A binder to this site on a bacterial HxlR family transcriptional regulator faces a mixed chemical surface: helices on which hydrophobic side chains lie beside acidic ones, and an adjoining loop of polar and charged residues. The problem is to cover nonpolar surface without stripping water from charges that have no partner.

Target sequence: MKKEDSTNSINKEFLHRVCKLNEGLDLISGRWKGIILIYISENINRFSLLKLALSDKITDQTLGRQLKELEKTNLIEKTFIPGFPARVDYNLTAAGAALLPILVTLDQWAEDHYPEKNDEKS

Starting antibody Fv: VH: QVQLVQSGAEVKKPGSSVKVSCKASGGTSLVGRSSWVRQAPGQGLEYLGYIIPIADIARYNQKFKGRVTITADKSTSTAYMELSSLRSEDTAVYYCARDASFLRGSGPFAYWGQGTMVTVSS VL: DVVMTQSPLSLPVTLGQPASISCRSSQSLVDRYGNNYLYWFQQRPGQSPRRLIYKASDLDSGVPDRFSGSGSGTDFTLKISRVEAEDVGVYYCMQSLQNPLTFGQGTKLEIK

Modelled complex:
């Protein structure tokens, strides 16, 4: 049976248009986009390097799609490096770079309020 | 490749303050932590705290509550540690240290500065 | 605070022989994914500390493969398969699971 996308698509579109908070959350939604932005900021910024960093957790198809979506929303941009073979480097745009403090703050908030707990305390 | 260069040795009187600097060069992580550790003469290592400069988030060892302040200047890639109300037992070598990366998972204290001797004597 | 206890505190070793340093934590250092937040550092005389091993068993870049780390939970071991003259120094374990980060007392390795 085909995936039902009419209700979910309409709800997502409505939330995106009503509230900038929800637009921002959607731009970085899922488990990959935030992580990819941080990796690119650390010069892990080619498809092959990102694939290695994410290891077997992500398929080539999924990584490719995440990168295309980030480019389409103007959070990253490509730079073509001439050579043989030529390569593509990804870089953060100004908008993408401005997200870094937000992502790091979110990570720290999660550490502060949801720390790892050990079973053997008492 | 990554280098952490600290300010020079200091001699201080009890009750005063000291501020030690740590300048990073050679491709340090933009989102990584800058940490501080001290070592009294002939003694072990003691953690003071850290700052995440891009988010301006600092966390401290509670043992030094109210006496230690860690700050950073992103434009100069320089972190600072200030210790106030100095006592003779604060005589130590003070080290800065940094993570290799935020997300690659190797963890803290990947790179170390050369150390700054602070001597507190009357 | 998590207390880190090293044994022995002084370790005289003959050149070319193995050495072993124990580290115990007062609390488990393993997370729900099996990662151990235990680290080993070497401090040669007159030098800054240098990280040798991260996450209990992973060797840092440029560290000779005669060094190895093992253990999980609360018990950890640093081993040197064949001690060389350059290995003289103080070795520290450290945990990074709980704030504040805490170090063991150190183990002074000497050539006898």
């Amino acid at each position: 049976m085909k995936k039902e996308d009419s209700t979910n698509s309409i709800n997502k579109e409505f939330l995106h248009r009503v509230c900038k908070l929800n637009e921002g959350l959607d731009l970085i939604s899922g488990r990959w986009k935030g992580i990819i932005l941080i990796y690119i900021s650390e010069n892990i910024n080619r498809f092959s390097l990102l694939k290695l960093a994410l290891s077997d957790k992500i398929t080539d198809q999924t990584l490719g799609r995440q990168l295309k979506e980030l480019e389409k929303t103007n959070l990253i941009e490509k730079t073509f490096i001439p050579g043989f073979p030529a390569r593509v480097d990804y870089n953060l745009t100004a908008a993408g770079a401005a997200l870094l403090p937000i992502l790091v703050t979110l990570d720290q908030w999660a550490e502060d309020h949801y720390p790892e707990k050990n079973d053997e305390k008492s | 490749q990554v280098q952490l260069v600290q300010s020079g040795a200091e001699v201080k009187k009890p009750g005063s303050s000291v501020k030690v600097s740590c300048k990073a060069s050679g491709g340090t992580s933009l989102v990584g932590r800058s940490s501080w550790v001290r070592q009294a003469p002939g003694q072990g290592l003691e953690y003071l705290g850290y700052i995440i400069p891009i988010a301006d988030i600092a966390r401290y060892n509670q043992k030094f509550k109210g006496r230690v302040t860690i700050t950073a200047d992103k434009s100069t890639s320089t972190a600072y540690m200030e210790l106030s109300s100095l006592r003779s037992e604060d005589t130590a070598v003070y080290y800065c240290a940094r993570d290799a990366s935020f997300l690659r998972g190797s963890g803290p204290f990947a790179y170390w500065g050369q150390g700054t001797m602070v001597t507190v004597s009357s | 605070d998590v207390v880190m206890t090293q044994s022995p505190l002084s370790l005289p070793v003959t050149l070319g022989q193995p050495a072993s340093i124990s580290c115990r934590s007062s609390q488990s250092l393993v997370d729900r994914y099996g990662n151990n937040y235990l680290y080993w550092f070497q401090q040669r005389p007159g030098q800054s500390p240098r990280r040798l091993i991260y996450k209990a068993s992973d060797l840092d870049s440029g560290v000779p493969d005669r060094f190895s780390g093992s253990g999980s939970g609360t018990d950890f071991t640093l081993k040197i398969s064949r001690v060389e003259a350059e290995d003289v120094g103080v070795y520290y374990c450290m945990q990074s699971l709980q704030n504040p980060l805490t170090f063991g007392q150190g183990t002074k390795l000497e050539i006898k």

All structures are computed rather than measured, and each outcome reflects how a prediction model rates the variant's interface. Numbering is sequential along each chain. Antibody residues are marked heavy or light, and all others belong to the target.

Round 1 changes heavy Val31 to Lys, heavy Arg59 to Leu and light Val30 to Gln, and ranks far worse than the start. Heavy Val31 in CDR-H1 originally rests against Glu42, Leu100 and Val104, heavy Arg59 in CDR-H2 forms a salt bridge with Asp112, and light Val30 has no stable contact. The variant cannot be placed reliably, so a charge in the nonpolar patch and a lost salt bridge are only possible causes.

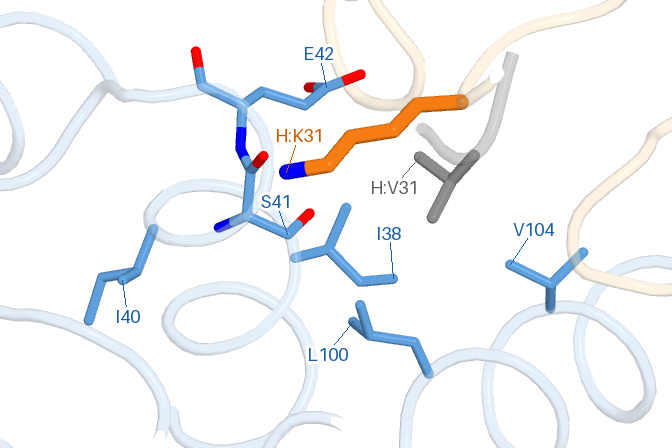
Heavy Val31 to Lys, overlaid on the earlier pose near Glu42, Leu100 and Val104, with the old side chain gray, the new one orange and target residues blue. Dashes in these pictures mark polar contacts in a single prediction; the text follows the consensus of the predictions, so the two can differ.

Round 2, light Arg32 to Tyr in CDR-L1, is computed to be unfavorable. The arginine grazes Glu116, while the tyrosine grazes Lys117 and Asp119. Light Val30 gains a backbone hydrogen bond with Asp119 and light Asp31 leaves Glu116, an exchange that does not clearly explain the result.

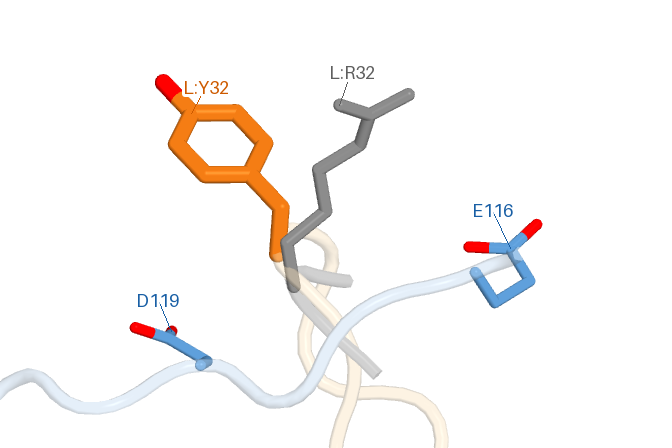
Light Arg32 to Tyr, with Glu116 and Asp119.

In round 3, heavy Leu103 to Phe in CDR-H3 ranks better and is carried forward. Both side chains lie against Ile35, Ile38 and Tyr39, but the larger aromatic ring probably covers this hydrophobic patch more fully. Elsewhere, heavy Val31 reaches Ile38, heavy Arg33 forms a salt bridge with Glu111, and light Gln98 hydrogen-bonds to the Glu116 backbone.

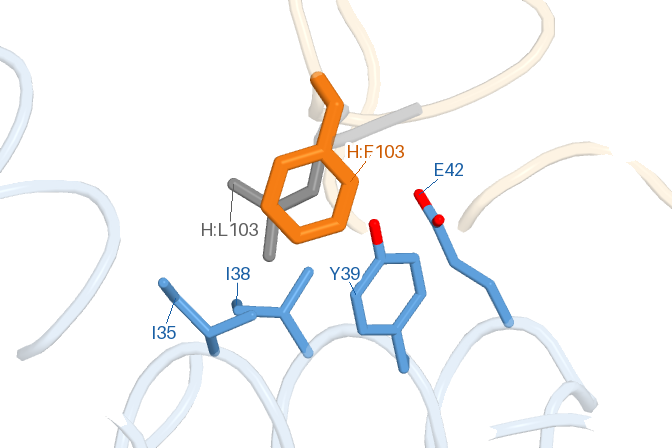
Heavy Leu103 to Phe, with Ile35, Ile38 and Tyr39.

Round 4 combines heavy Ile52 to Val, heavy Ile57 to His and light Leu97 to Arg, and ranks worse than the best design so far. In CDR-H2, heavy position 52 shifts from Val104 to Gln108, and heavy position 57 keeps Gln108 but loses Thr105. Heavy Val31 also loses Ile38 and Leu100. Light Arg97 in CDR-L3 turns a packing contact with Glu116 into a salt bridge, which apparently cannot offset the reduced nonpolar coverage.

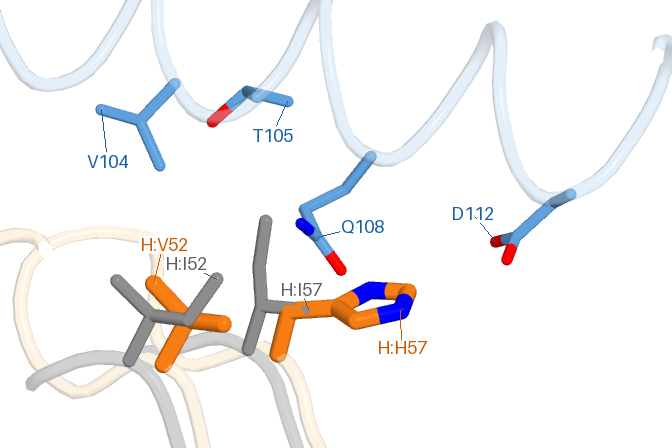
Heavy Ile57 to His and Ile52 to Val, with the target's Val104, Thr105 and Gln108.

Heavy Arg33 to Gly, in round 5, is expected to hurt. Glycine leaves this CDR-H1 position without steady contact, and the loss of its salt bridge with Glu111 is the likely cost.

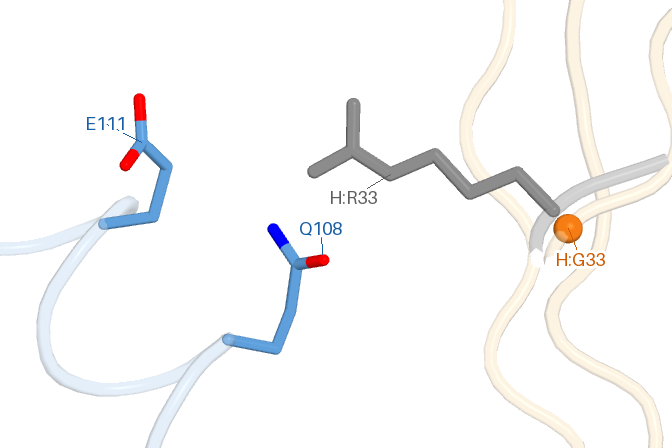
Heavy Arg33 to Gly, with Gln108 and Glu111.

Round 6, heavy Tyr50 to Trp in CDR-H2, ranks about the same and is not kept. Tryptophan still lies against Gln108 but lacks the tyrosine's hydrogen bond. Heavy Arg33 and light Asn99 lose their bonds to Glu111, and light Asp31 approaches the similarly charged Glu116. The contacts do not explain why these changes are tolerated.

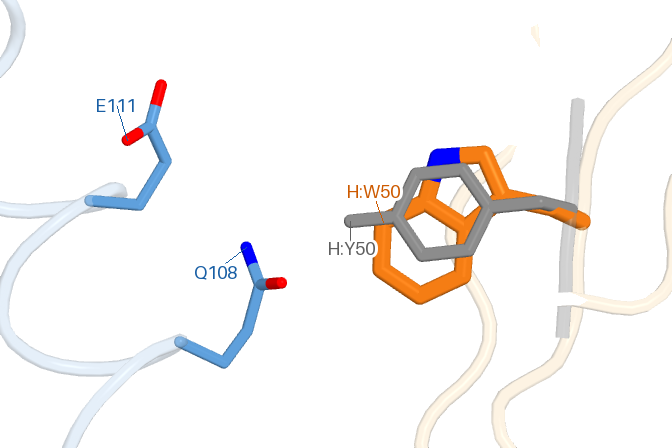
Heavy Tyr50 to Trp, with Gln108 and Glu111.

In round 7, heavy Arg33 to Leu is computed to be unfavorable. The Glu111 salt bridge disappears with no steady contact in its place, while heavy Val31 loses Ile38 and light Asn99 loses Glu111. Since both leucine and glycine rank below arginine, positive charge probably matters more here than bulk alone.

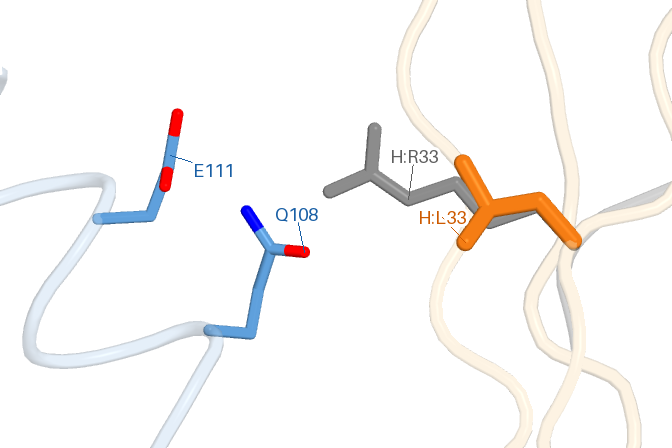
Heavy Arg33 to Leu, with Gln108 and Glu111.

Round 8 changes heavy Val31 to Trp, light Val30 to His and light Gln98 to Met, and is expected to hurt greatly. Where the valine nestles among Ile38, Glu42, Leu100 and Val104, heavy Trp31 only brushes Ser41, suggesting that it is too large. Light His30 merely skims the target loop, and light Met98 loses the hydrogen bond to the Glu116 backbone. Heavy Arg33 and light Asn99 also release Glu111. No single edit can be assigned the loss.

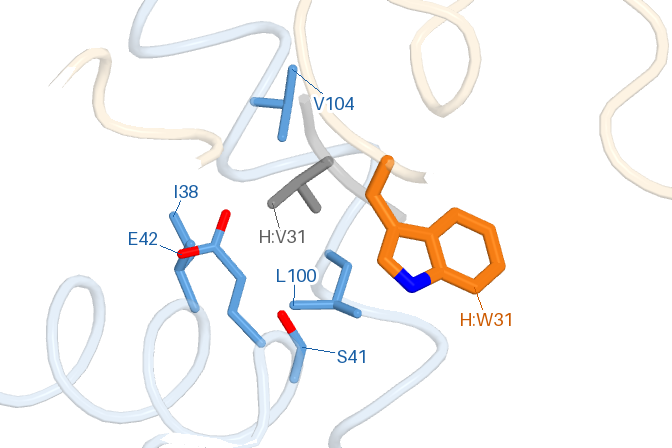
Heavy Val31 to Trp, with Ile38, Ser41, Glu42, Leu100 and Val104.

Heavy Ser29 to Leu, heavy Ser101 to Gly and light Leu97 to Arg together rank worse in round 9. Lacking a hydroxyl, heavy Leu29 gives up the hydrogen bond to Glu42, while heavy position 101 only grazes that residue before and after. Light Arg97 loses firm contact with Glu116 and this time forms no salt bridge. These losses may add to others at heavy Val31 and light Gln98.

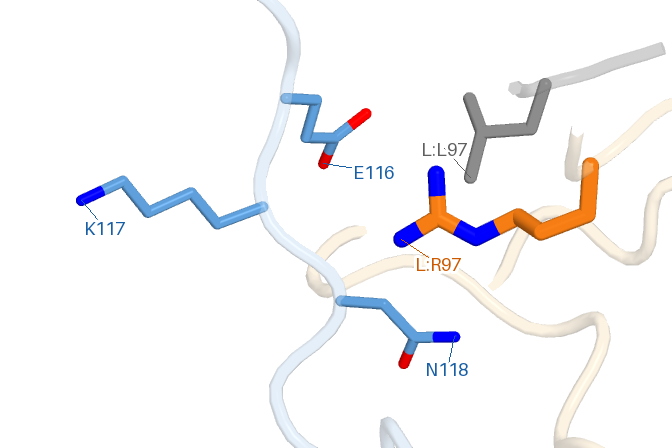
Light Leu97 to Arg, with Glu116, Lys117 and Asn118.

Round 10, with heavy Ile54 to Trp, heavy Phe102 to Pro and light Gln27 to Ser, is computed to be strongly unfavorable. Beforehand, heavy Ile54 covers Leu100 and Pro101, light Gln27 hydrogen-bonds to Asn118, and heavy Phe102 contacts Ile38, Val104 and Asp107 while its backbone bonds to Glu42. Proline has neither an aromatic ring nor a backbone NH, making it a plausible cause, but the edits are not separated and the variant has no dependable pose.

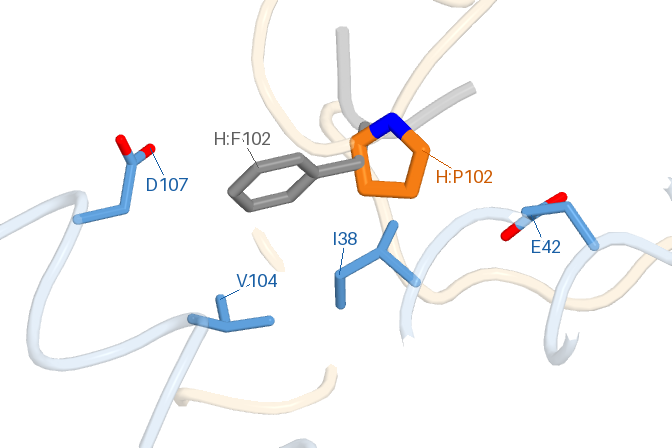
Heavy Phe102 to Pro, with Ile38, Glu42, Val104 and Asp107.

In round 11, heavy Phe103 to Val ranks far worse. Valine still touches Ile35, Ile38 and Tyr39, although light Asn99 loses its hydrogen bond to Glu111. With phenylalanine ahead of both leucine and valine, this patch appears to reward the area covered rather than mere contact.

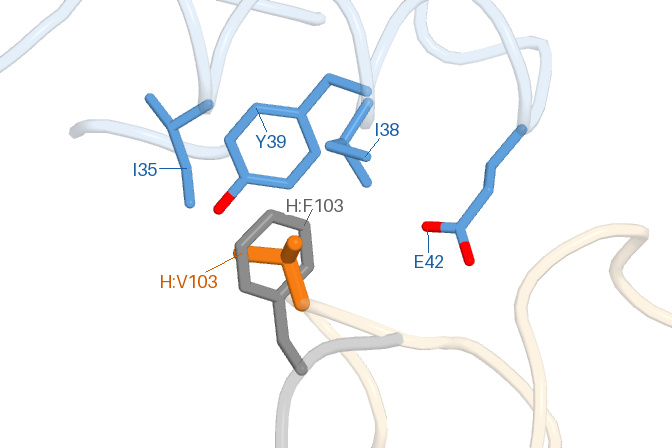
Heavy Phe103 to Val, with Ile35, Ile38 and Tyr39.

Round 12, heavy Ile54 to Phe in CDR-H2, is expected to hurt. The ring retains Leu100 and Pro101, but heavy Val31 loses Ile38 and Leu100, light Asn99 loses Glu111, and light Asp31 nears Glu116. Added bulk here may disturb the seating of the other loops.

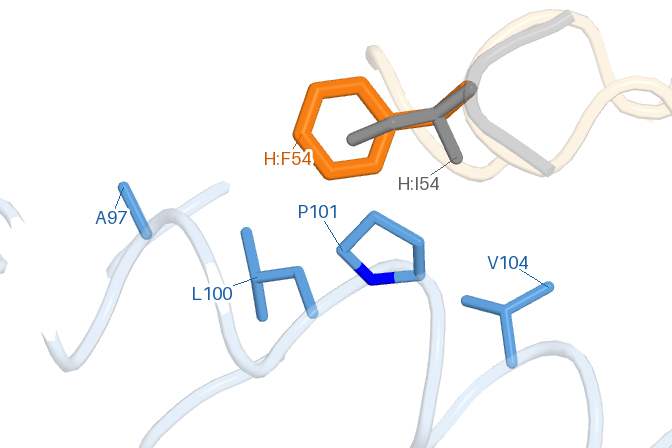
Heavy Ile54 to Phe, with Leu100, Pro101 and Val104.

Light Asn99 to Lys, in round 13, is computed to be favorable and is carried forward. This CDR-L3 position exchanges a hydrogen bond to Glu111 for packing against it and salt bridges with Glu111 and Asp112. A long, positively charged side chain seems well matched to these adjacent carboxylates.

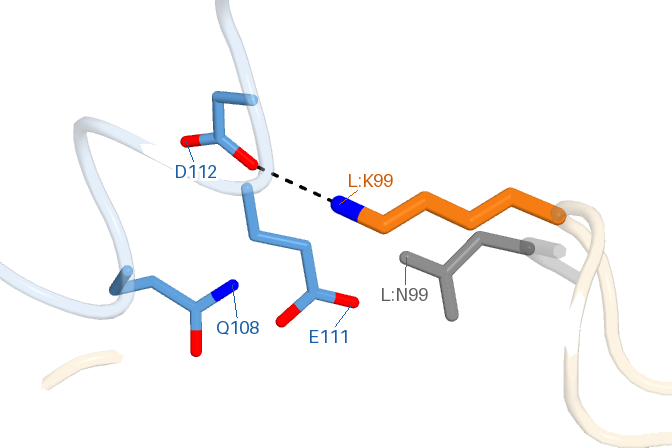
Light Asn99 to Lys, with Glu111 and Asp112.

Round 14 changes heavy Gly32 to Ala, heavy Arg33 to Lys and heavy Phe109 to Leu, and ranks better than the best design so far, so all three are kept. Heavy Ala32 now grazes Glu42, heavy Lys33 preserves the Glu111 salt bridge, and heavy position 109 makes no stable contact in either form. Heavy Ser101 gains a hydrogen bond to Glu42, light Ser28 settles against Asn118, and light Val30 bonds backbone to backbone with Asp119, while heavy Arg104 loses its salt bridge with Glu111. The benefit may come indirectly from loop adjustment and cannot be credited to one edit.

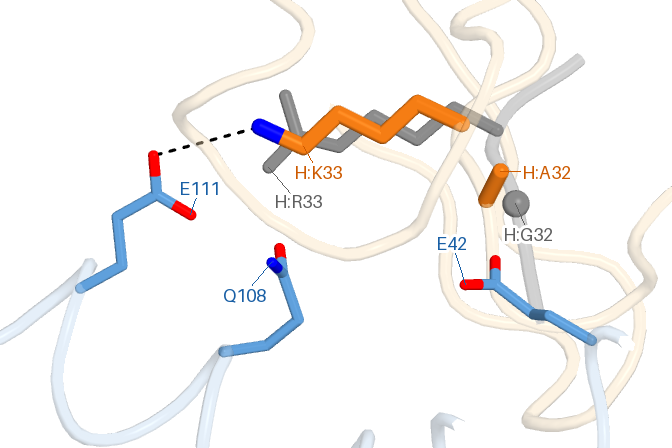
Heavy Arg33 to Lys and Gly32 to Ala, with the target's Glu42, Gln108 and Glu111.

This variant is the overall best, with a confidently predicted interface that ranks far better than the start. It carries heavy Ala32, Lys33, Phe103 and Leu109, together with light Lys99.

Final design: VH: QVQLVQSGAEVKKPGSSVKVSCKASGGTSLVAKSSWVRQAPGQGLEYLGYIIPIADIARYNQKFKGRVTITADKSTSTAYMELSSLRSEDTAVYYCARDASFFRGSGPLAYWGQGTMVTVSS VL: DVVMTQSPLSLPVTLGQPASISCRSSQSLVDRYGNNYLYWFQQRPGQSPRRLIYKASDLDSGVPDRFSGSGSGTDFTLKISRVEAEDVGVYYCMQSLQKPLTFGQGTKLEIK

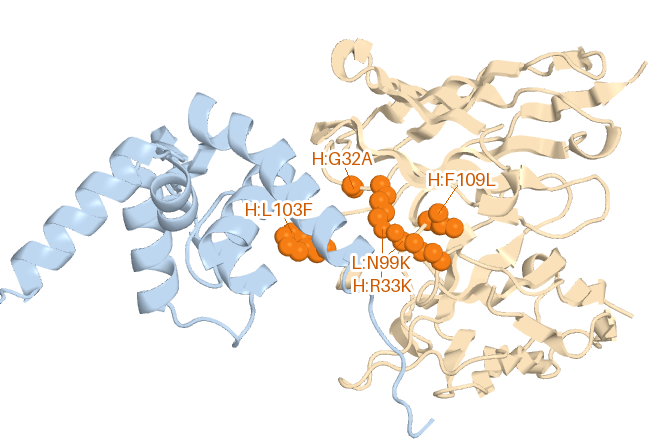
The final complex, with the target pale blue, the binder pale orange and side chains that differ from the start as orange spheres.

The predictions favor a closely fitted hydrophobic center bordered by partners for the target's acids. At the center, they favor a large aromatic at heavy 103 against Ile35, Ile38 and Tyr39, alongside heavy Phe102 over Ile38 and Val104. Moderate aliphatic side chains at heavy 31, 52, 54 and 57 cover the helix from Pro101 to Gln108. At the border, positive charges at heavy 33 and light 99 are favored opposite Glu111 and Asp112, with heavy Arg59 also pairing with Asp112 and heavy Arg104 with Glu116. Heavy Ser29 and Ser101 supply hydrogen bonds to the target's Glu42, heavy 50 accepts tyrosine or tryptophan against Gln108, and the CDR-L1 backbone holds Asn118 and Asp119.

Single edits argue against a smaller side chain at heavy 103, an uncharged one at heavy 33, phenylalanine at heavy 54 and tyrosine at light 32. Combined edits suggest, less firmly, avoiding bulk or charge at heavy 31, proline at heavy 102 and arginine at light 97.